A phenylalanine on one of the strands of the target, a putative cold-shock DNA-binding protein, lay among other exposed aromatic rings in a patch bordered by charged residues. All structures and binding outcomes here were computed, and none was measured.

Target sequence: MPTGTVKFFNEDKGFGFITPENGGTDVFVHVSALQRGGTLKEGQKVSYELGQDRKTGKSKAENVSAL

Starting minibinder, 82 residues: MKEEEKLSEEGRERIVREARRAIRQMPDMPPWEKDILESAVELLLAGSESRRERIELFYMILKQFLNDKEFEYLKRIIRKLQ

Structure prediction before any mutation:
């Protein structure tokens, strides 16, 4: 079960990046992936599932929950 | 001093408009991703924080959504200011 900490979050545009707990590359997150809606903030701990962008294959966070 | 600042602001706006035009023309991209890319360009050009960190964040955002050709094209537009 992937978990991590929000590294950066732009509240106006609703996106940011998650630093994985176990290391690795940062994971993109958009507020539309939050299970309960709302927003995130820098330093917030979250759990998430890994998905990927269709165009680029880059990882993105899905079904994100604040911890 | 004012003229230098005004010239810099006009240069920034021109680059932002050019970048936004390029982003709008990119295929297979929903509008919300285009909005994020445009905001990344604006953040990169803001002059109040560490340029190194802003540049790294900018490239992370671009690489999330852009293929190699699109990335290099937009990067070339932005380099005109640097």
């Amino acid at each position: 079960m992937p978990t991590g900490t929000v590294k950066f979050f732009n509240e106006d545009k609703g996106f940011g990046f998650i630093t994985p707990e176990n290391g690795g590359t940062d994971v993109f997150v958009h507020v539309s992936a939050l299970q309960r809606g709302g927003t995130l903030k820098e330093g917030q701990k979250v759990s998430y599932e890994l998905g990927q962008d269709r165009k680029t294959g880059k990882s993105k966070a899905e079904n994100v929950s604040a911890l | 001093m004012k003229e230098e600042e005004k010239l810099s602001e006009e240069g920034r706006e021109r680059i932002v408009r050019e970048a936004r035009r390029a982003i709008r023309q990119m295929p297979d991209m929903p509008p919300w991703e285009k909005d994020i890319l445009e905001s990344a360009v604006e953040l990169l050009l803001a002059g109040s924080e560490s340029r190194r960190e802003r540049i790294e964040l900018f490239y992370m955002i671009l690489k999330q959504f852009l293929n190699d050709k699109e990335f290099e094209y937009l990067k070339r537009i932005i380099r005109k200011l640097q």

That residue, target Phe28, was covered by binder Trp32, Ile36, Gln64 and Phe65, while binder Leu57, Met60 and Ile61 spread over target Phe8, Phe15 and Phe17. Each trial mutated the best design so far, called the template, and was compared with it.

Trial 1, M60K+E70S, seemed to hurt predicted binding severely. Binder Met60 had rested on target Phe17, and binder Glu70 had paired with target Lys55. The variant could not be placed reliably. Burying a charge against a ring was a plausible cost, as was losing the salt bridge.

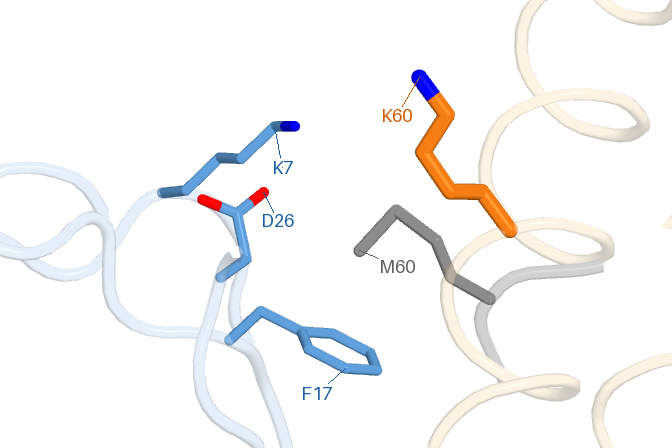
M60K overlaid on the template's pose, with the old side chain gray, the new one orange, and target Lys7, Phe17 and Asp26 blue. Throughout, dashed lines are the polar contacts of just the one model drawn; only those that persist from model to model count as bonds in the text.

In trial 2, the complex bearing D35N+I36K was predicted to be far looser. Binder Asp35 had only grazed target Lys13, whereas binder Ile36 had sat against target Phe15 and Phe28. No dependable pose emerged, and I suspected the lysine, which would have to shed water to occupy that greasy spot.

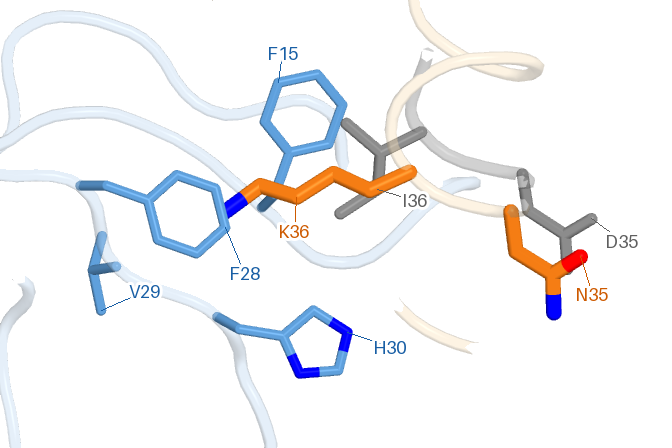
D35N+I36K overlaid on the template's pose, near target Phe15, Phe28 and His30.

In trial 3, the M60Q+K63L+Q64R variant showed greatly reduced predicted binding, with no settled pose. Binder Gln64 had lain against target Phe28 and hydrogen-bonded to target Thr56 and Ser59, while binder Lys63 was peripheral. A long, charged arginine at 64 or a polar amide replacing Met60 could each have disrupted the aromatic packing.

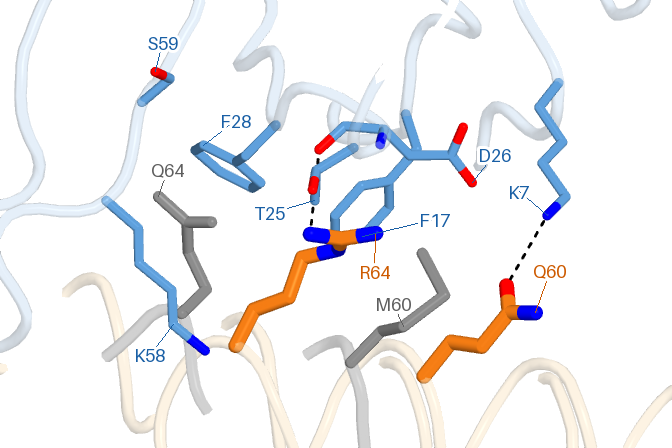
M60Q+Q64R near target Phe17, Phe28 and Ser59.

Following A46F+E49R in trial 4, predicted binding was enhanced. Binder Glu49, in a loop, had lacked a steady partner, but Arg49 lay against target Phe8 and formed a salt bridge with target Glu42. Binder Glu56 also paired with target Lys7, although binder Leu57 left target Phe17. Position 46 made no lasting contact, so arginine, suited to both a ring and an acid, seemed the likelier contributor. Both mutations entered the template.

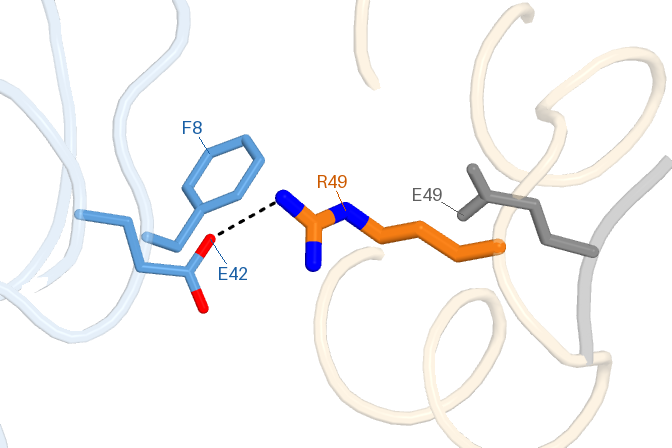
E49R beside target Phe8 and Glu42.

As I read the prediction, I36V+I61T in trial 5 made little difference to binding. Binder Val36 still reached target Phe15 and Phe28, while binder Thr61 kept Phe15 but lost Phe17. New contacts from binder Pro27, Glu42 and Leu43 to target Lys55, Lys13 and Asn10, respectively, may have compensated. The template stayed.

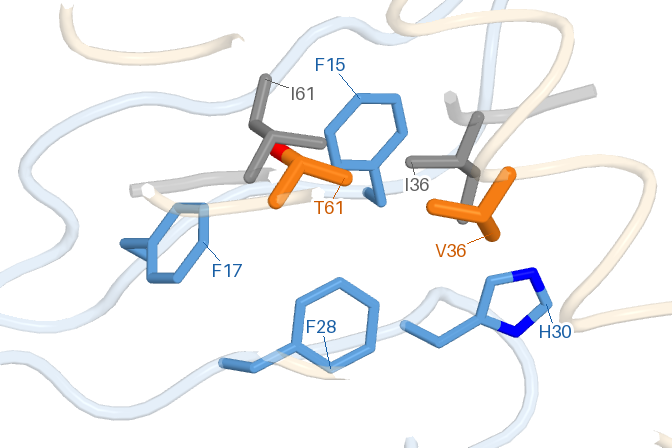
I36V+I61T near target Phe15, Phe17 and Phe28.

Predicted binding after S39A+Q64Y+F65N, trial 6, was much weaker. Binder Ala39 still met target Lys13. Binder Tyr64 reached target Phe17, Phe28 and Lys58, but traded glutamine's hydrogen bonds for one to the target Asp26 backbone. Binder positions 65 and 36 both came off Phe28, and uncovering that ring probably outweighed the tyrosine's new packing.

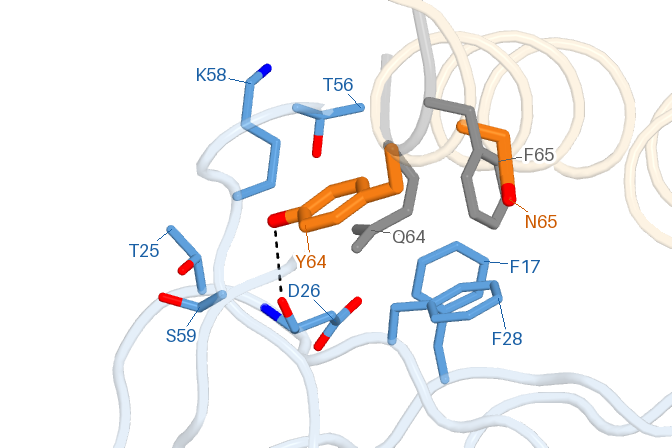
Q64Y+F65N among target Phe17, Asp26, Phe28 and Lys58.

Trial 7, I36L+E56D, appeared to hurt binding in the model. Binder Leu36 kept the same aromatic partners, but the shorter Asp56 lost the salt bridge to target Lys7. Binder Leu57 regained target Phe17 without rescuing the variant. The acid's reach may have mattered, though leucine's shape could not be excluded.

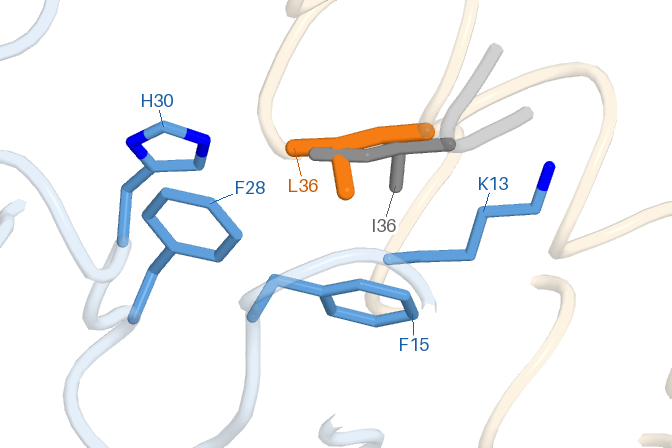
I36L near target Phe15 and Phe28.

With M29I+L66M+E70T in trial 8, the modelled complex was likely far looser. Binder Met29 and Leu66 had only brushed the target, and Glu70 had no steady partner in this template. The backbone hydrogen bond from binder Gln64 to target Thr56 disappeared, but the contacts hardly explained so large a drop.

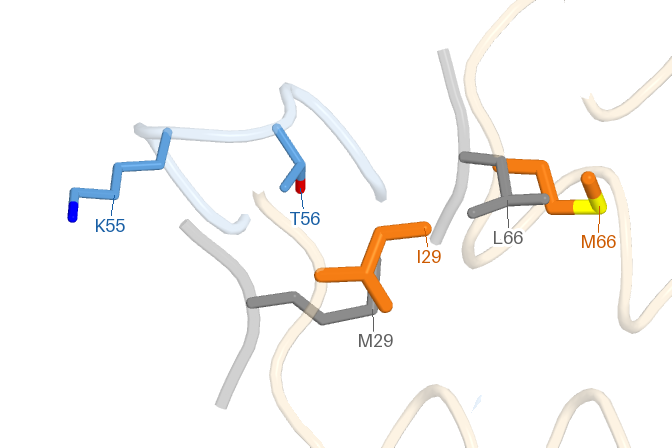
M29I+L66M near target Lys55 and Thr56.

The I36G+N67D variant of trial 9 showed sharply reduced computed binding. Binder Gly36 lost target Phe28 and scarcely reached Phe15, and binder Gln64 lost its bond to the target Ser59 backbone. Position 67 had no steady contact. Removing the isoleucine probably left a hollow, which a new hydrogen bond from binder Ser39 to target Asn10 did not offset.

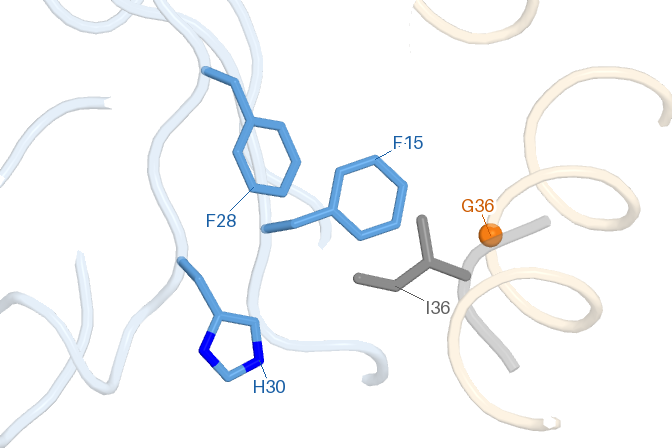
I36G near target Phe15, Phe28 and His30.

Following P30L+D35E+A40G in trial 10, modelled binding improved. Binder positions 30 and 40 had no steady target contact, and Glu35, like the aspartate, only skimmed target Lys13. Binder Pro27 regained a backbone hydrogen bond to target Lys55, perhaps through a shift in its loop, though no single mutation could be credited. All three joined the template.

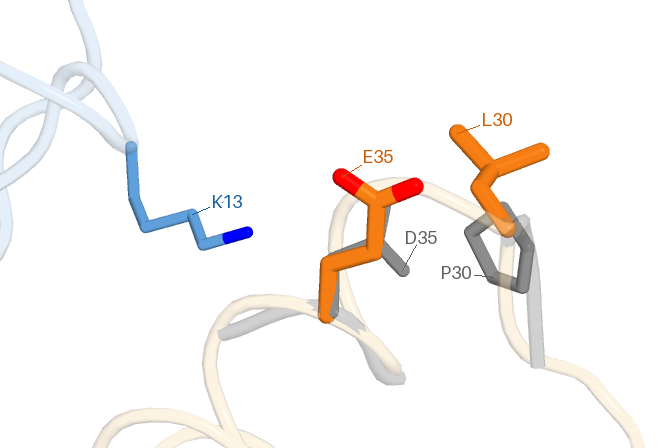
P30L+D35E with target Lys13.

I read I36V+I61T+Y73R, trial 11, as a large predicted loss. Binder Val36 retained only target Phe15, and binder Thr61 only target Phe17. Binder Arg49 left target Phe8, and binder Glu56 left target Lys7. The same two smaller side chains had been tolerated in trial 5, so the difference presumably involved the changed template or Arg73, which itself made no steady target contact.

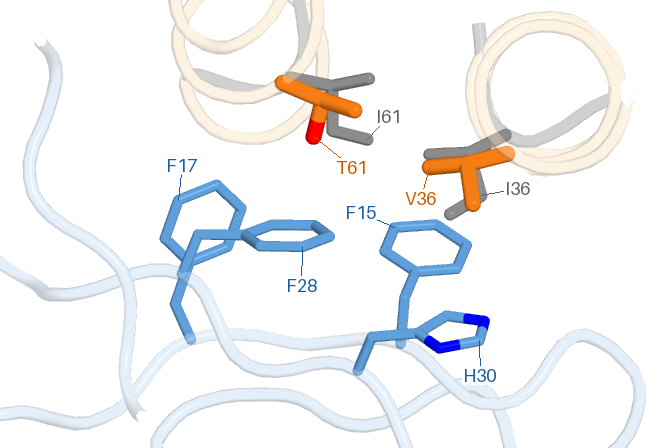
I36V+I61T beside target Phe15, Phe17 and Phe28.

Computed binding after R49W+F65M+E70Y, trial 12, was far weaker. Binder Trp49 touched target Phe8 and Glu42 but could form no salt bridge. Binder Met65 lost target Phe28, and binder Tyr70 lost the pairing with target Lys55 that Glu70 made in this template. The bonds from binder Pro27 and Glu56 also went, so the damage was probably shared.

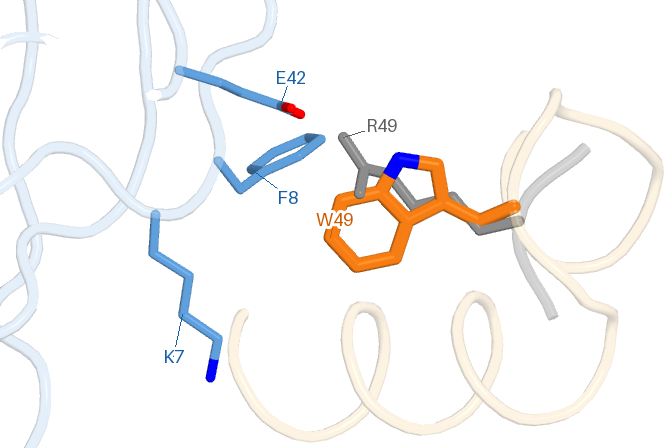
R49W beside target Lys7, Phe8 and Glu42.

Trial 13, R12K+I36V+S39G, seemed hardly to matter for predicted binding. Binder Val36 held target Phe15 and Phe28, binder Gly39 nearly released target Lys13, and position 12 stayed out of the interface. A smaller branched hydrophobe apparently sufficed at 36, and the serine seemed dispensable. The template was kept.

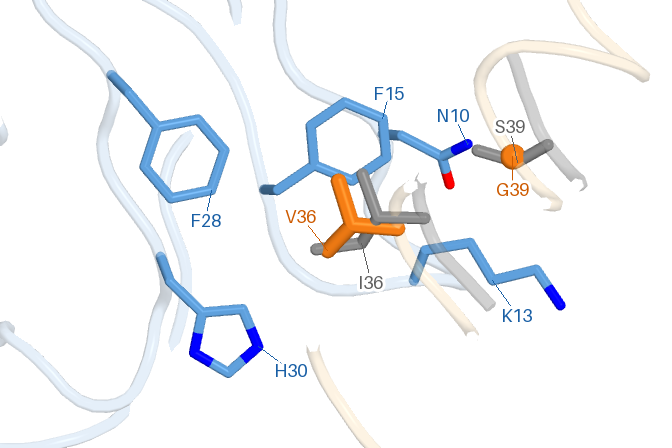
I36V+S39G near target Lys13, Phe15 and Phe28.

In trial 14, the complex carrying R49Y+L66V was expected to be much looser. Binder Tyr49 kept target Phe8 but gave up the salt bridge to target Glu42, and binder Leu43 slipped off Phe8. Position 66 remained marginal. This suggested that a ring could not replace the charge at 49, although valine might also have disturbed its own loop.

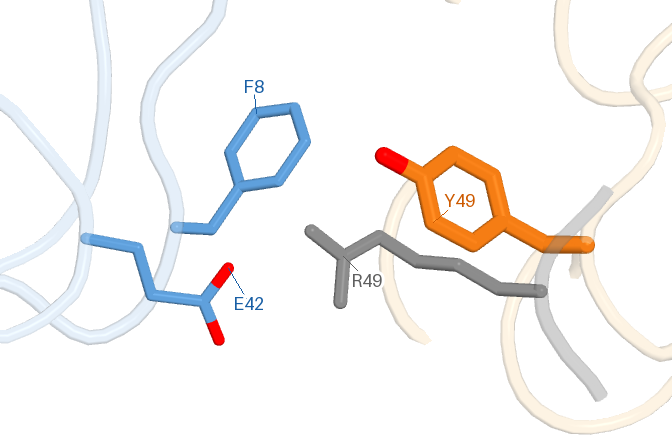
R49Y beside target Phe8 and Glu42.

Trial 15's D28E+I61L+F65W variant showed much poorer predicted binding and no trustworthy pose. Binder Asp28 had been at the fringe, whereas binder Ile61 had covered target Phe15 and Phe17, and binder Phe65 target Phe28. Different branching and a larger ring may have spoiled the fit despite remaining hydrophobic.

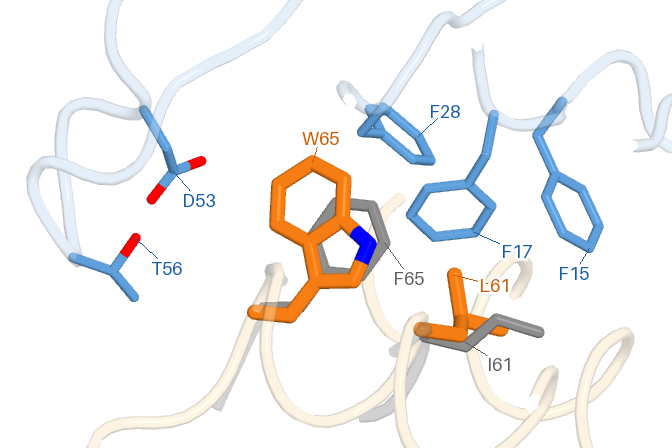
I61L+F65W near target Phe15, Phe17 and Phe28.

Following K2N+M29L+E42M in trial 16, binding was predicted to strengthen. Binder positions 2 and 42 had no steady partners, and Leu29 grazed target Lys55 as methionine had. Binder Glu35 now formed a salt bridge with target Lys13, while binder Ser39 withdrew from that lysine. The benefit seemed indirect, and all three mutations passed into the template.

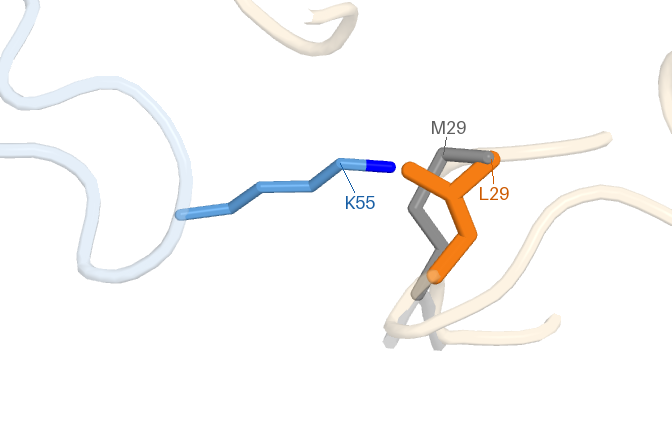
M29L near target Lys55.

To my eye, R51A+I61T+F65L in trial 17 was a heavy loss for modelled binding. Binder Thr61 scarcely met target Phe15 and Phe17, and binder Leu65 and Ile36 both lost target Phe28. Leu65 gained a backbone hydrogen bond to target Lys55, but the bonds from binder Pro27 and Glu35 vanished. Position 51 had no steady contact, so thinner packing over the rings seemed the likeliest cause.

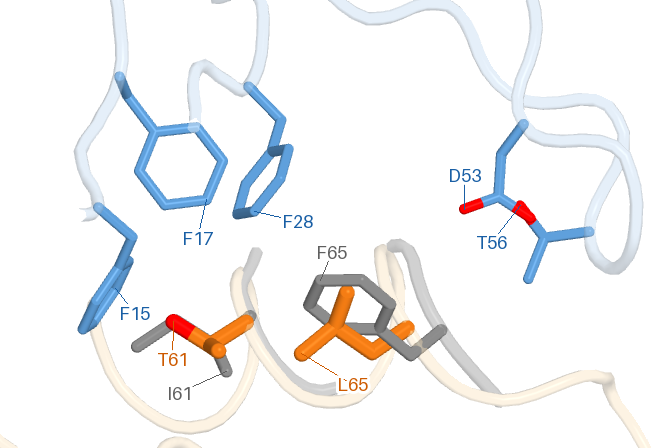
I61T+F65L near target Phe15, Phe17 and Phe28.

Predicted binding after R49I+K63D+Q64D, trial 18, was far weaker, and the pose was uncertain. Binder Ile49 lacked the charge that had paired with target Glu42, and binder Asp64 put a short acid where glutamine had covered target Phe28. Either could have been costly, as could the charge reversal at 63.

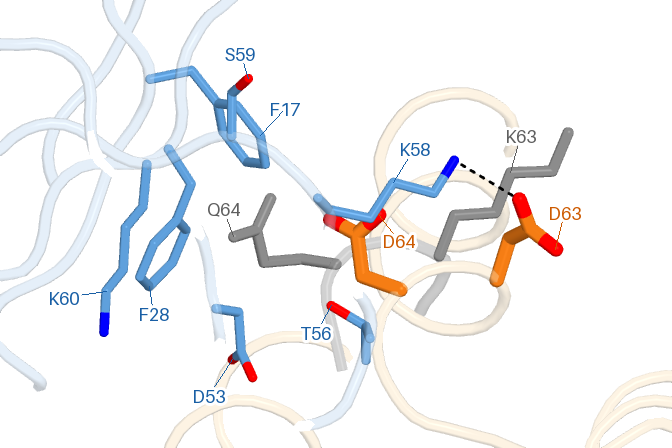
K63D+Q64D near target Phe28, Thr56, Lys58 and Ser59.

The best design came from trial 16. It carried A46F+E49R, P30L+D35E+A40G and K2N+M29L+E42M, and was predicted to bind far better than the start, with a confidently modelled interface.

Final sequence: MNEEEKLSEEGRERIVREARRAIRQMPDLLPWEKEILESGVMLLLFGSRSRRERIELFYMILKQFLNDKEFEYLKRIIRKLQ

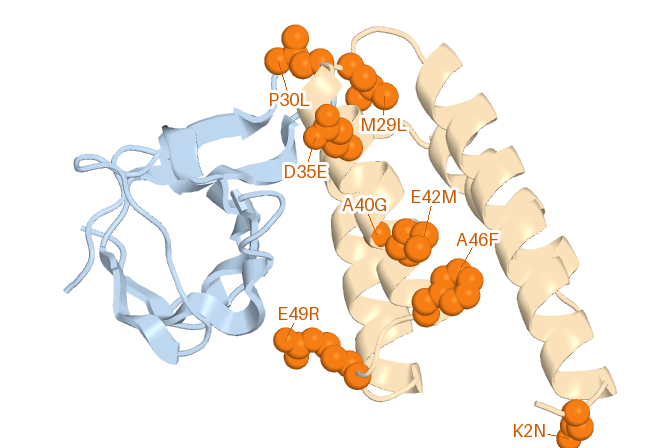
The final complex, with the target pale blue, the binder pale orange and side chains that differ from the start as orange spheres.

The predictions favored a close hydrophobic cover for the target's rings. Binder Trp32 lay on target Phe28 and His30, though it was never varied. Binder Ile36, Met60, Ile61 and Phe65 covered target Phe15, Phe17 and Phe28, and binder Leu43 and Leu57 met target Phe8. Binder position 64 favored glutamine, which combined packing with hydrogen bonds. Valine could serve at 36, while threonine at 61 was tolerated in only one setting.

Around that core, the predictions favored long, complementary charged side chains: binder Arg49 against target Phe8 and Glu42, and binder Glu35, Glu56 and Glu70 opposite target Lys13, Lys7 and Lys55, respectively. They argued against charges at binder positions 36, 60 or 64, glycine at 36, a shorter acid at 56, and replacing Phe65 or Arg49. Because every trial combined mutations, these preferences for individual positions remained inferences.